# Nanobody substitutions at the helical face of an IclR-type protein

The binder covers a largely helical surface on the target, an HTH iclR-type domain-containing protein from Bacillota. This surface mixes hydrophobic side chains with acidic, basic and polar ones. All structures and binding effects described here are computed, and none has been measured.

Target sequence: MKLTPAKLRYLLTIAALEKTGDGIRCIDIAVQLGVSRASACRMLSAFAGEGILSQEPDRTVRLTEAGRRMAQGYEDRFGQLYPFFHETLELSPYDARECAMALCASLSQGSMTALCESLDMKAGLPGC

Starting nanobody: QVQLVESGGGLVQAGGSLRLSCAASGSISSFNVLGWYRQAPGKQREVVATSYSSGSTKYADSVKGRFTISRDNDKNTVDLQMNNLKPEDTADYYCRALYVRVTEEPRDYWGQGTQVTVSS

Predicted complex (target, then binder):
């Protein structure tokens, strides 16, 4: 499944909040992302329909095993790209995060590998 | 906040082995990237080996097959086993831990370095 940058922000936010051990509700996501509760609920419902989340009886959500693997993969991609944008290109933390997110969502695995190999040669970033 | 301390560097003859260890003052299990970097005199710092939270590892071509990165989340250590060392492996070796989340400011930690010298 291919994610937009917006969907990716939701996925990674859910993964971060899940690590606190508390149940996750639409309001938790809405506050963290600065979006309306309605928008967060709509996105969480879409993720549930795609098998990324499961809805619990108490109206909280949790990542499925597939969702957790997907989130972990994108977190790794984001962590590989961010230093290039921030350190090598000297972009602000905000701009570096935006660029890393956009590429994480858009690149195929093969393209990501090729990019990371190029970055290793020039910037001392972690390999892929 | 996490502090990283490298150990295990020293002088070794070509063909020999060393094991570098990076001890973290806190949990390393959530870091996106744990890695070893090196900088030879007069050269730019380069990546040597990387361990990702997914379990994936990556190595520079110049060390592939000779070096192995491993992590121990219980001991909060990241080790670099270096076998069949060559004079061109001579450098200061640095441990790095990178924590980056969409929801938080990035946290990027570096150790002080440990010197490895490989003699002919």
């Amino acid at each position: 499944m291919k994610l937009t940058p917006a969907k990716l922000r939701y996925l990674l936010t859910i993964a971060a909040l899940e690590k606190t051990g508390d149940g996750i509700r639409c309001i938790d996501i809405a506050v963290q992302l600065g979006v309306s509760r309605a928008s967060a609920c709509r996105m969480l419902s879409a993720f549930a329909g795609e098998g990324i989340l499961s809805q619990e009886p108490d109206r909280t959500v949790r990542l499925t095993e597939a969702g957790r693997r997907m989130a972990q993969g994108y977190e790794d991609r984001f962590g590989q790209l961010y230093p290039f944008f921030h350190e090598t290109l000297e972009l602000s933390p905000y701009d570096a995060r935006e660029c890393a997110m956009a590429l994480c969502a858009s690149l195929s695995q093969g393209s990501m590998t090729a990019l990371c190999e190029s970055l290793d040669m020039k910037a001392g970033l972690p390999g892929c | 906040q996490v502090q990283l301390v490298e150990s295990g560097g020293g002088l070794v003859q070509a063909g020999g082995s060393l094991r570098l260890s990076c001890a973290a003052s806190g949990s390393i299990s959530s870091f996106n990237v744990l890695g070893w970097y090196r900088q030879a005199p007069g050269k730019q710092r380069e990546v040597v080996a990387t361990s990702y939270s997914s379990g994936s590892t990556k190595y520079a071509d110049s060390v592939k097959g000779r070096f192995t990165i491993s992590r121990d989340n219980d001991k909060n250590t990241v080790d670099l086993q270096m076998n069949n060392l060559k004079p061109e492996d001579t450098a200061d070796y640095y441990c790095r831990a990178l924590y980056v989340r969409v929801t938080e400011e990035p946290r990027d930690y570096w150790g002080q370095g440990t010197q490895v010298t490989v003699s002919s």

Numbering is sequential along each chain, rather than by an antibody scheme. Substitutions are always in the nanobody, and each mutant is built on and compared with the incumbent, the best design so far.

## Across the three CDR loops

Once Thr50Tyr is in CDR2, predicted affinity is essentially unchanged. Neither the starting design nor this mutant docks reliably, so no contacts can be assigned to the added ring.

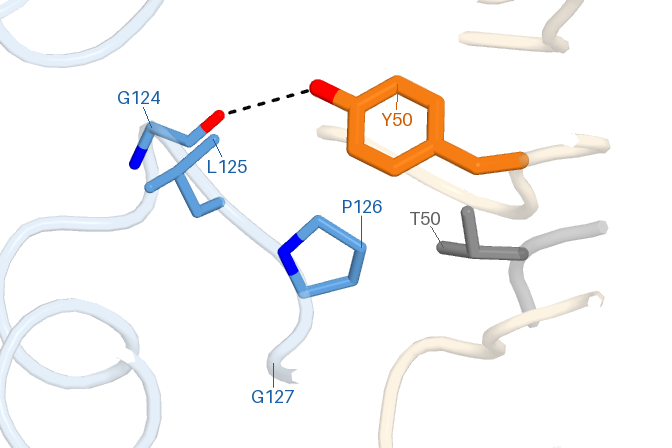
Thr50Tyr with target residues Gly124 to Gly127, showing the old side chain in gray, the new in orange and the target in blue. Here and below, any dashes link polar atoms that lie close in one sampled model; a bond that most other predictions lack is treated as absent in the text.

The Ser30Arg+Ser53Ile mutant, altered in CDR1 and CDR2, has about the same modelled affinity as the incumbent. The added charge and hydrophobic bulk leave its placement uncertain.

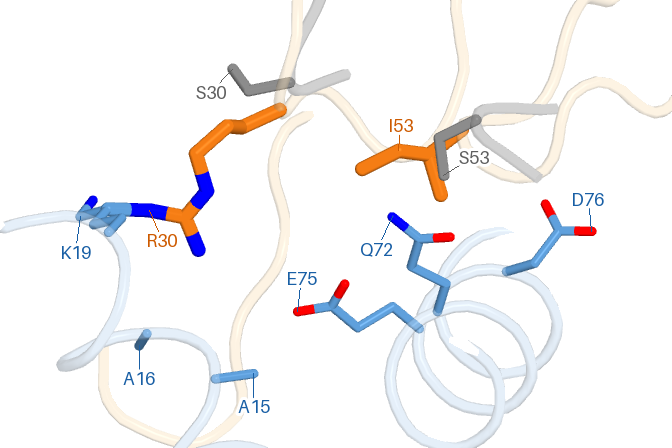
Ser30Arg+Ser53Ile with target residues including Lys19, Gln72, Glu75 and Asp76.

Following Arg101Lys in CDR3, the nanobody is expected to bind about as tightly as before. The side chain remains long and positive, and the pose remains unresolved.

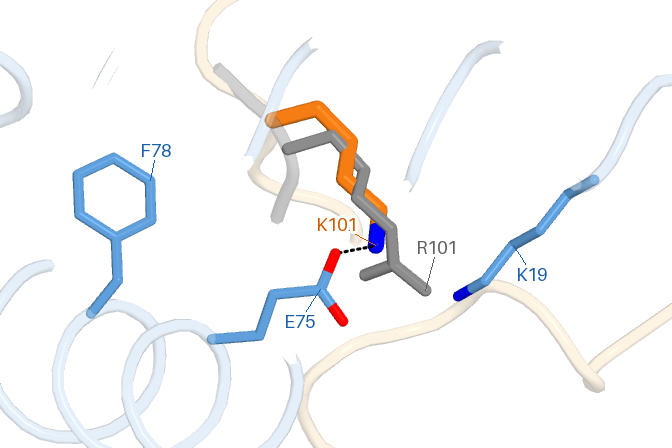
Arg101Lys with target Lys19, Glu75 and Phe78.

Where Glu104Tyr is made in CDR3, computed affinity is roughly preserved. Trading an acid for an aromatic ring yields no dependable binding mode.

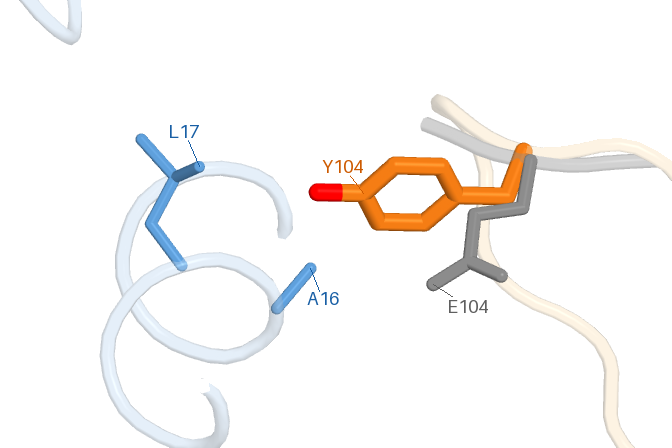
Glu104Tyr with target Ala16 and Leu17.

With Tyr52Asp+Ser54Asp in CDR2, predicted affinity again stays about level. The docking is too uncertain to assign partners to the new carboxylates.

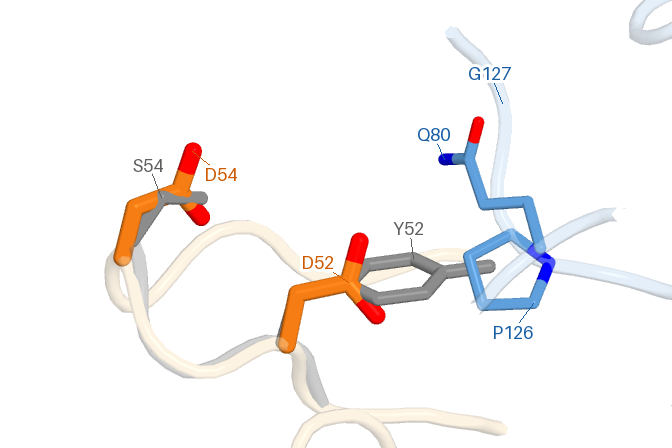
Tyr52Asp+Ser54Asp with target Gln80, Pro126 and Gly127, the old binder superposed on the new pose.

The Asn32Lys mutant, altered in CDR1, has lower modelled affinity than the incumbent. A small amide becomes a long cation, but no trustworthy contacts explain the loss.

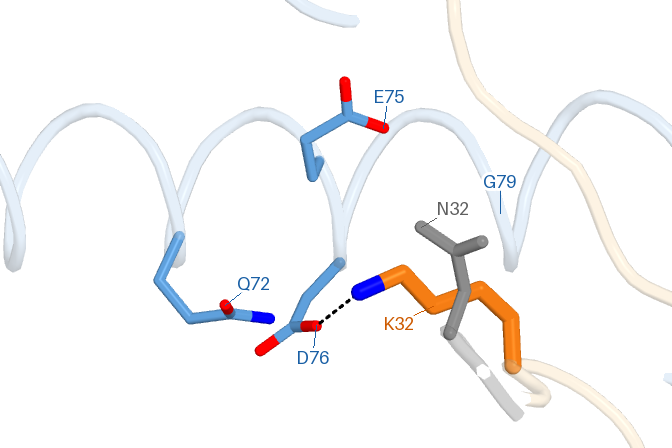
Asn32Lys with target Gln72, Glu75, Asp76 and Gly79.

Following Val100Met in CDR3, the nanobody is expected to bind less tightly. Methionine is longer and more flexible than valine, although without a settled pose the cause is unknown.

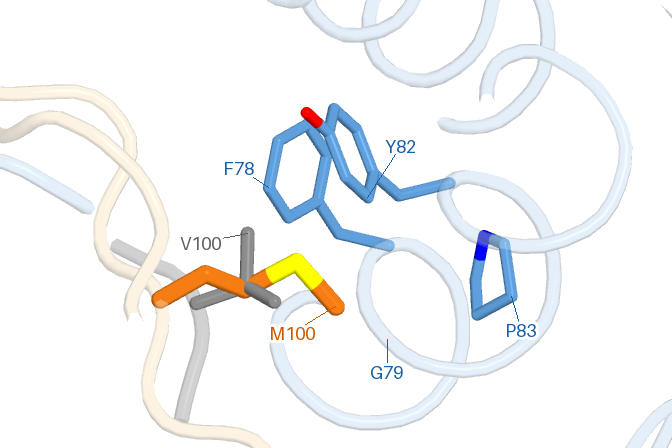
Val100Met with target Phe78, Gly79, Tyr82 and Pro83.

Where Ser30Arg is made alone, computed affinity holds about steady, as it does alongside Ser53Ile. The placement is still uncertain, and the starting design remains the incumbent.

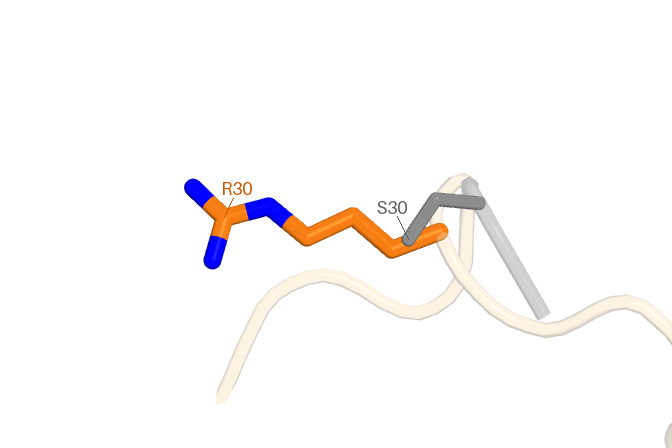
Ser30Arg, the old binder superposed on the new pose, with no target residue near enough to draw.

## CDR3 positions 101 and 102

Once Tyr52Lys+Arg101Phe is in the sequence, predicted affinity is lower. No credible pose emerges, and the loss cannot be apportioned between the CDR2 lysine and the CDR3 phenylalanine.

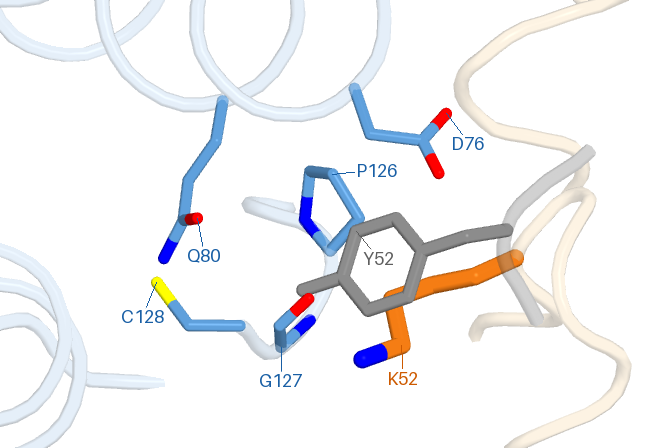
Tyr52Lys with target Asp76, Gln80, Pro126, Gly127 and Cys128.

The Arg101Gly mutant has higher modelled affinity and becomes the incumbent. The nanobody now adopts a defined pose, in which Gly101 only grazes target Phe78 and Arg97. Because glycine contributes so little contact, the benefit probably comes from removing bulk or freeing the backbone so that neighbouring residues can seat. This fits the lack of improvement with lysine or, in a double mutant, phenylalanine.

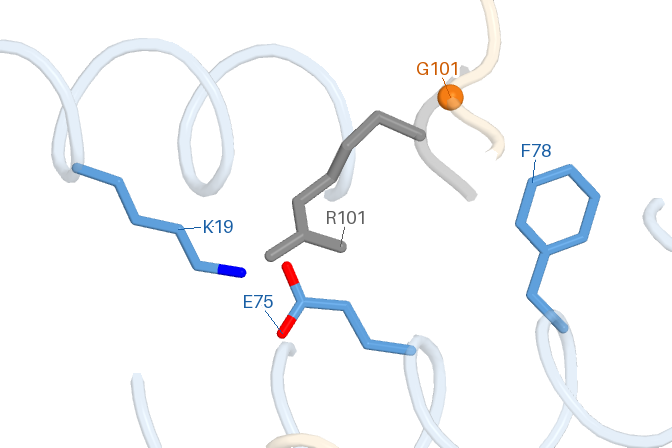
Arg101Gly with target Lys19, Glu75 and Phe78.

Following Val102Ile, the nanobody is expected to bind about as tightly as the incumbent. Val102 rests against target Arg9, Leu12, Phe78 and Met101. Isoleucine keeps these contacts except Phe78, while binder Ser53 gains a backbone hydrogen bond to target Gln72. This largely nonpolar site apparently accepts either branched side chain without rewarding the extra carbon, and valine stays.

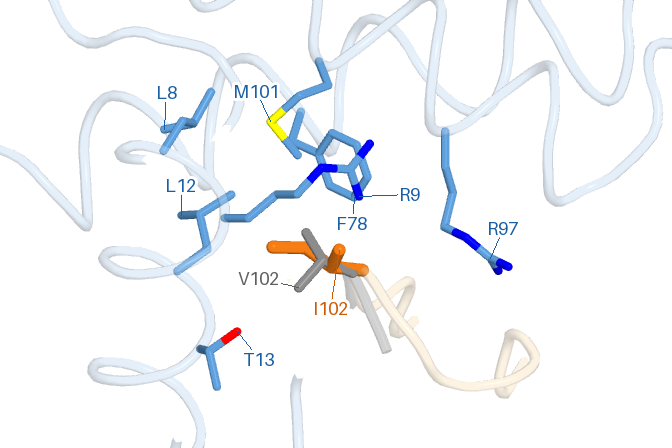
Val102Ile with target residues including Arg9, Leu12, Phe78 and Met101.

## CDR2 and target Asp76

Where Ser54Arg is made, computed affinity slips. Ser54 lies against target Gln72 and hydrogen-bonds to Asp76 through both its hydroxyl and its backbone. Arginine keeps the backbone bond and touches Gln72, Gly73 and Asp76, but loses the side-chain bond and forms no salt bridge. A short, well-placed hydroxyl seems to suit this acid better than a long cation.

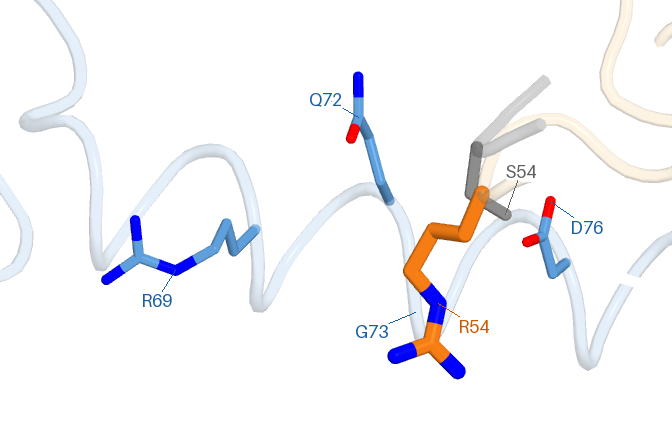
Ser54Arg with target Arg69, Gln72, Gly73 and Asp76.

Once Tyr52Met is in the sequence, predicted affinity is lower. Both side chains lie against target Asp76 and Gln80, so the contacts do not explain the difference. In this pose, a flat, rigid ring may fit better than a flexible chain. Arg101Gly remains the only substitution carried forward.

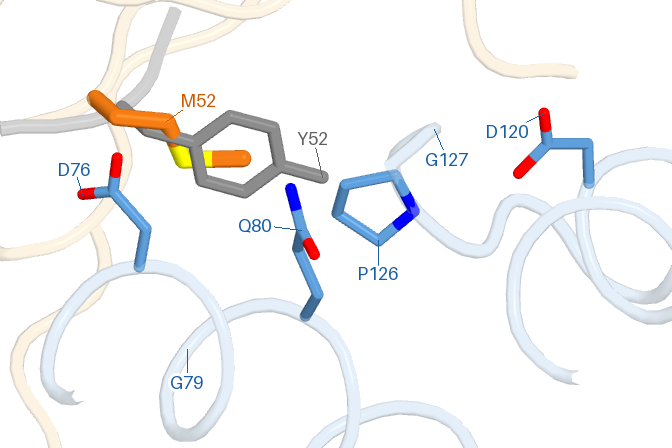
Tyr52Met with target residues including Asp76, Gln80 and Gly127.

## The surface around target Phe78

The Asn32Leu+Val33Asn mutant, altered in CDR1, has higher modelled affinity and becomes the incumbent. Asn32 only brushes target Glu75, Phe78 and Gly79, whereas leucine packs against them. Asn33 keeps valine's contact with Gly79 and adds a hydrogen bond to that residue's backbone.

Elsewhere, binder Ser53 gains contact with target Glu75, and the Val102 backbone bonds to target Arg97. The hydrogen bond from binder Thr103 moves from the side chain of target Gln32 to its backbone. Nonpolar packing at position 32, where lysine fares worse, and a polar anchor at 33 could both help, but neither substitution is tested alone.

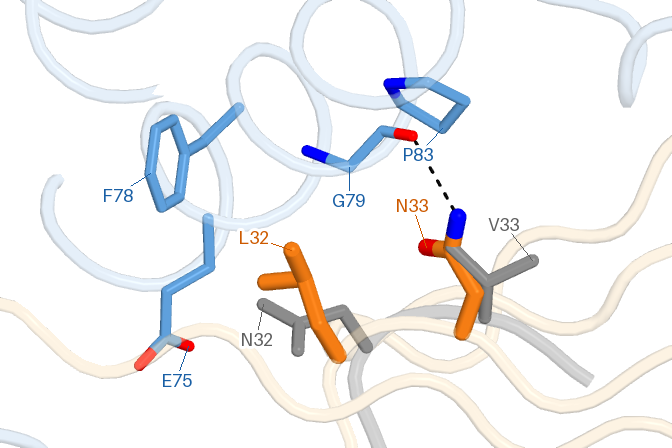
Asn32Leu+Val33Asn with target Glu75, Phe78, Gly79 and Pro83.

Following Val100Pro in CDR3, the nanobody is expected to bind more tightly, and the substitution is kept. Proline preserves valine's packing against target Phe78 and Tyr82 and adds a backbone hydrogen bond to Arg97. The gain comes although binder Leu32 loses contact with target Gly79 and binder Tyr52 loses a hydrogen bond to the target Gly127 backbone. The ring may hold the loop with its carbonyl facing Arg97, a restraint that flexible methionine would not supply.

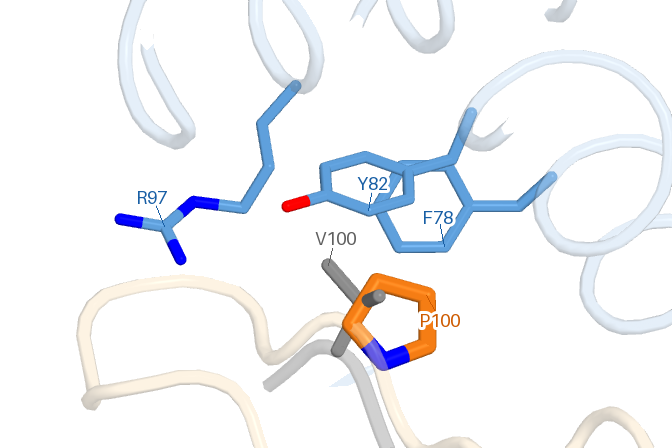
Val100Pro with target Phe78, Tyr82 and Arg97.

## The complete interface

The best design carries Asn32Leu+Val33Asn+Val100Pro+Arg101Gly. It has a confidently modelled interface and is predicted to bind far better than the starting nanobody.

Final nanobody: QVQLVESGGGLVQAGGSLRLSCAASGSISSFLNLGWYRQAPGKQREVVATSYSSGSTKYADSVKGRFTISRDNDKNTVDLQMNNLKPEDTADYYCRALYPGVTEEPRDYWGQGTQVTVSS

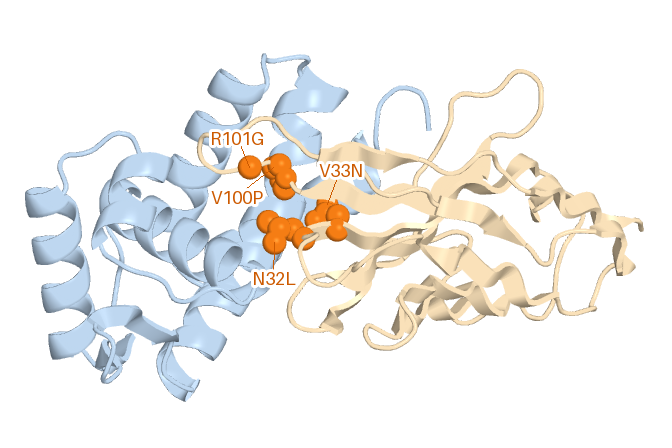
The whole final complex, with the target pale blue, the binder pale orange and side chains that differ from the start as orange spheres.

The predictions favor compact nonpolar side chains on the target's hydrophobic patches: binder Leu32 and Pro100 around Phe78 and Tyr82, and valine or isoleucine at 102 against Leu12 and Met101. Glycine is preferred at 101, within a CDR3 whose backbone bonds to target Arg97 at positions 100, 102 and 104.

On the polar part of the surface, the models favor short hydrogen-bonding side chains. Binder Asn33 bonds to the target Gly79 backbone, Ser53 to Glu75, and Ser54 and Ser56 to Asp76, beside the ring of binder Tyr52. Binder Lys58 and Arg96 form salt bridges with target Asp120 and Glu87, respectively, while binder Asp108 sits near the like charge of Glu87; none of these pairings is tested by substitution.

The predictions argue against bulk at binder position 101, methionine at 52 or 100, and long cations such as Lys32 or Arg54, even though target acids lie nearby.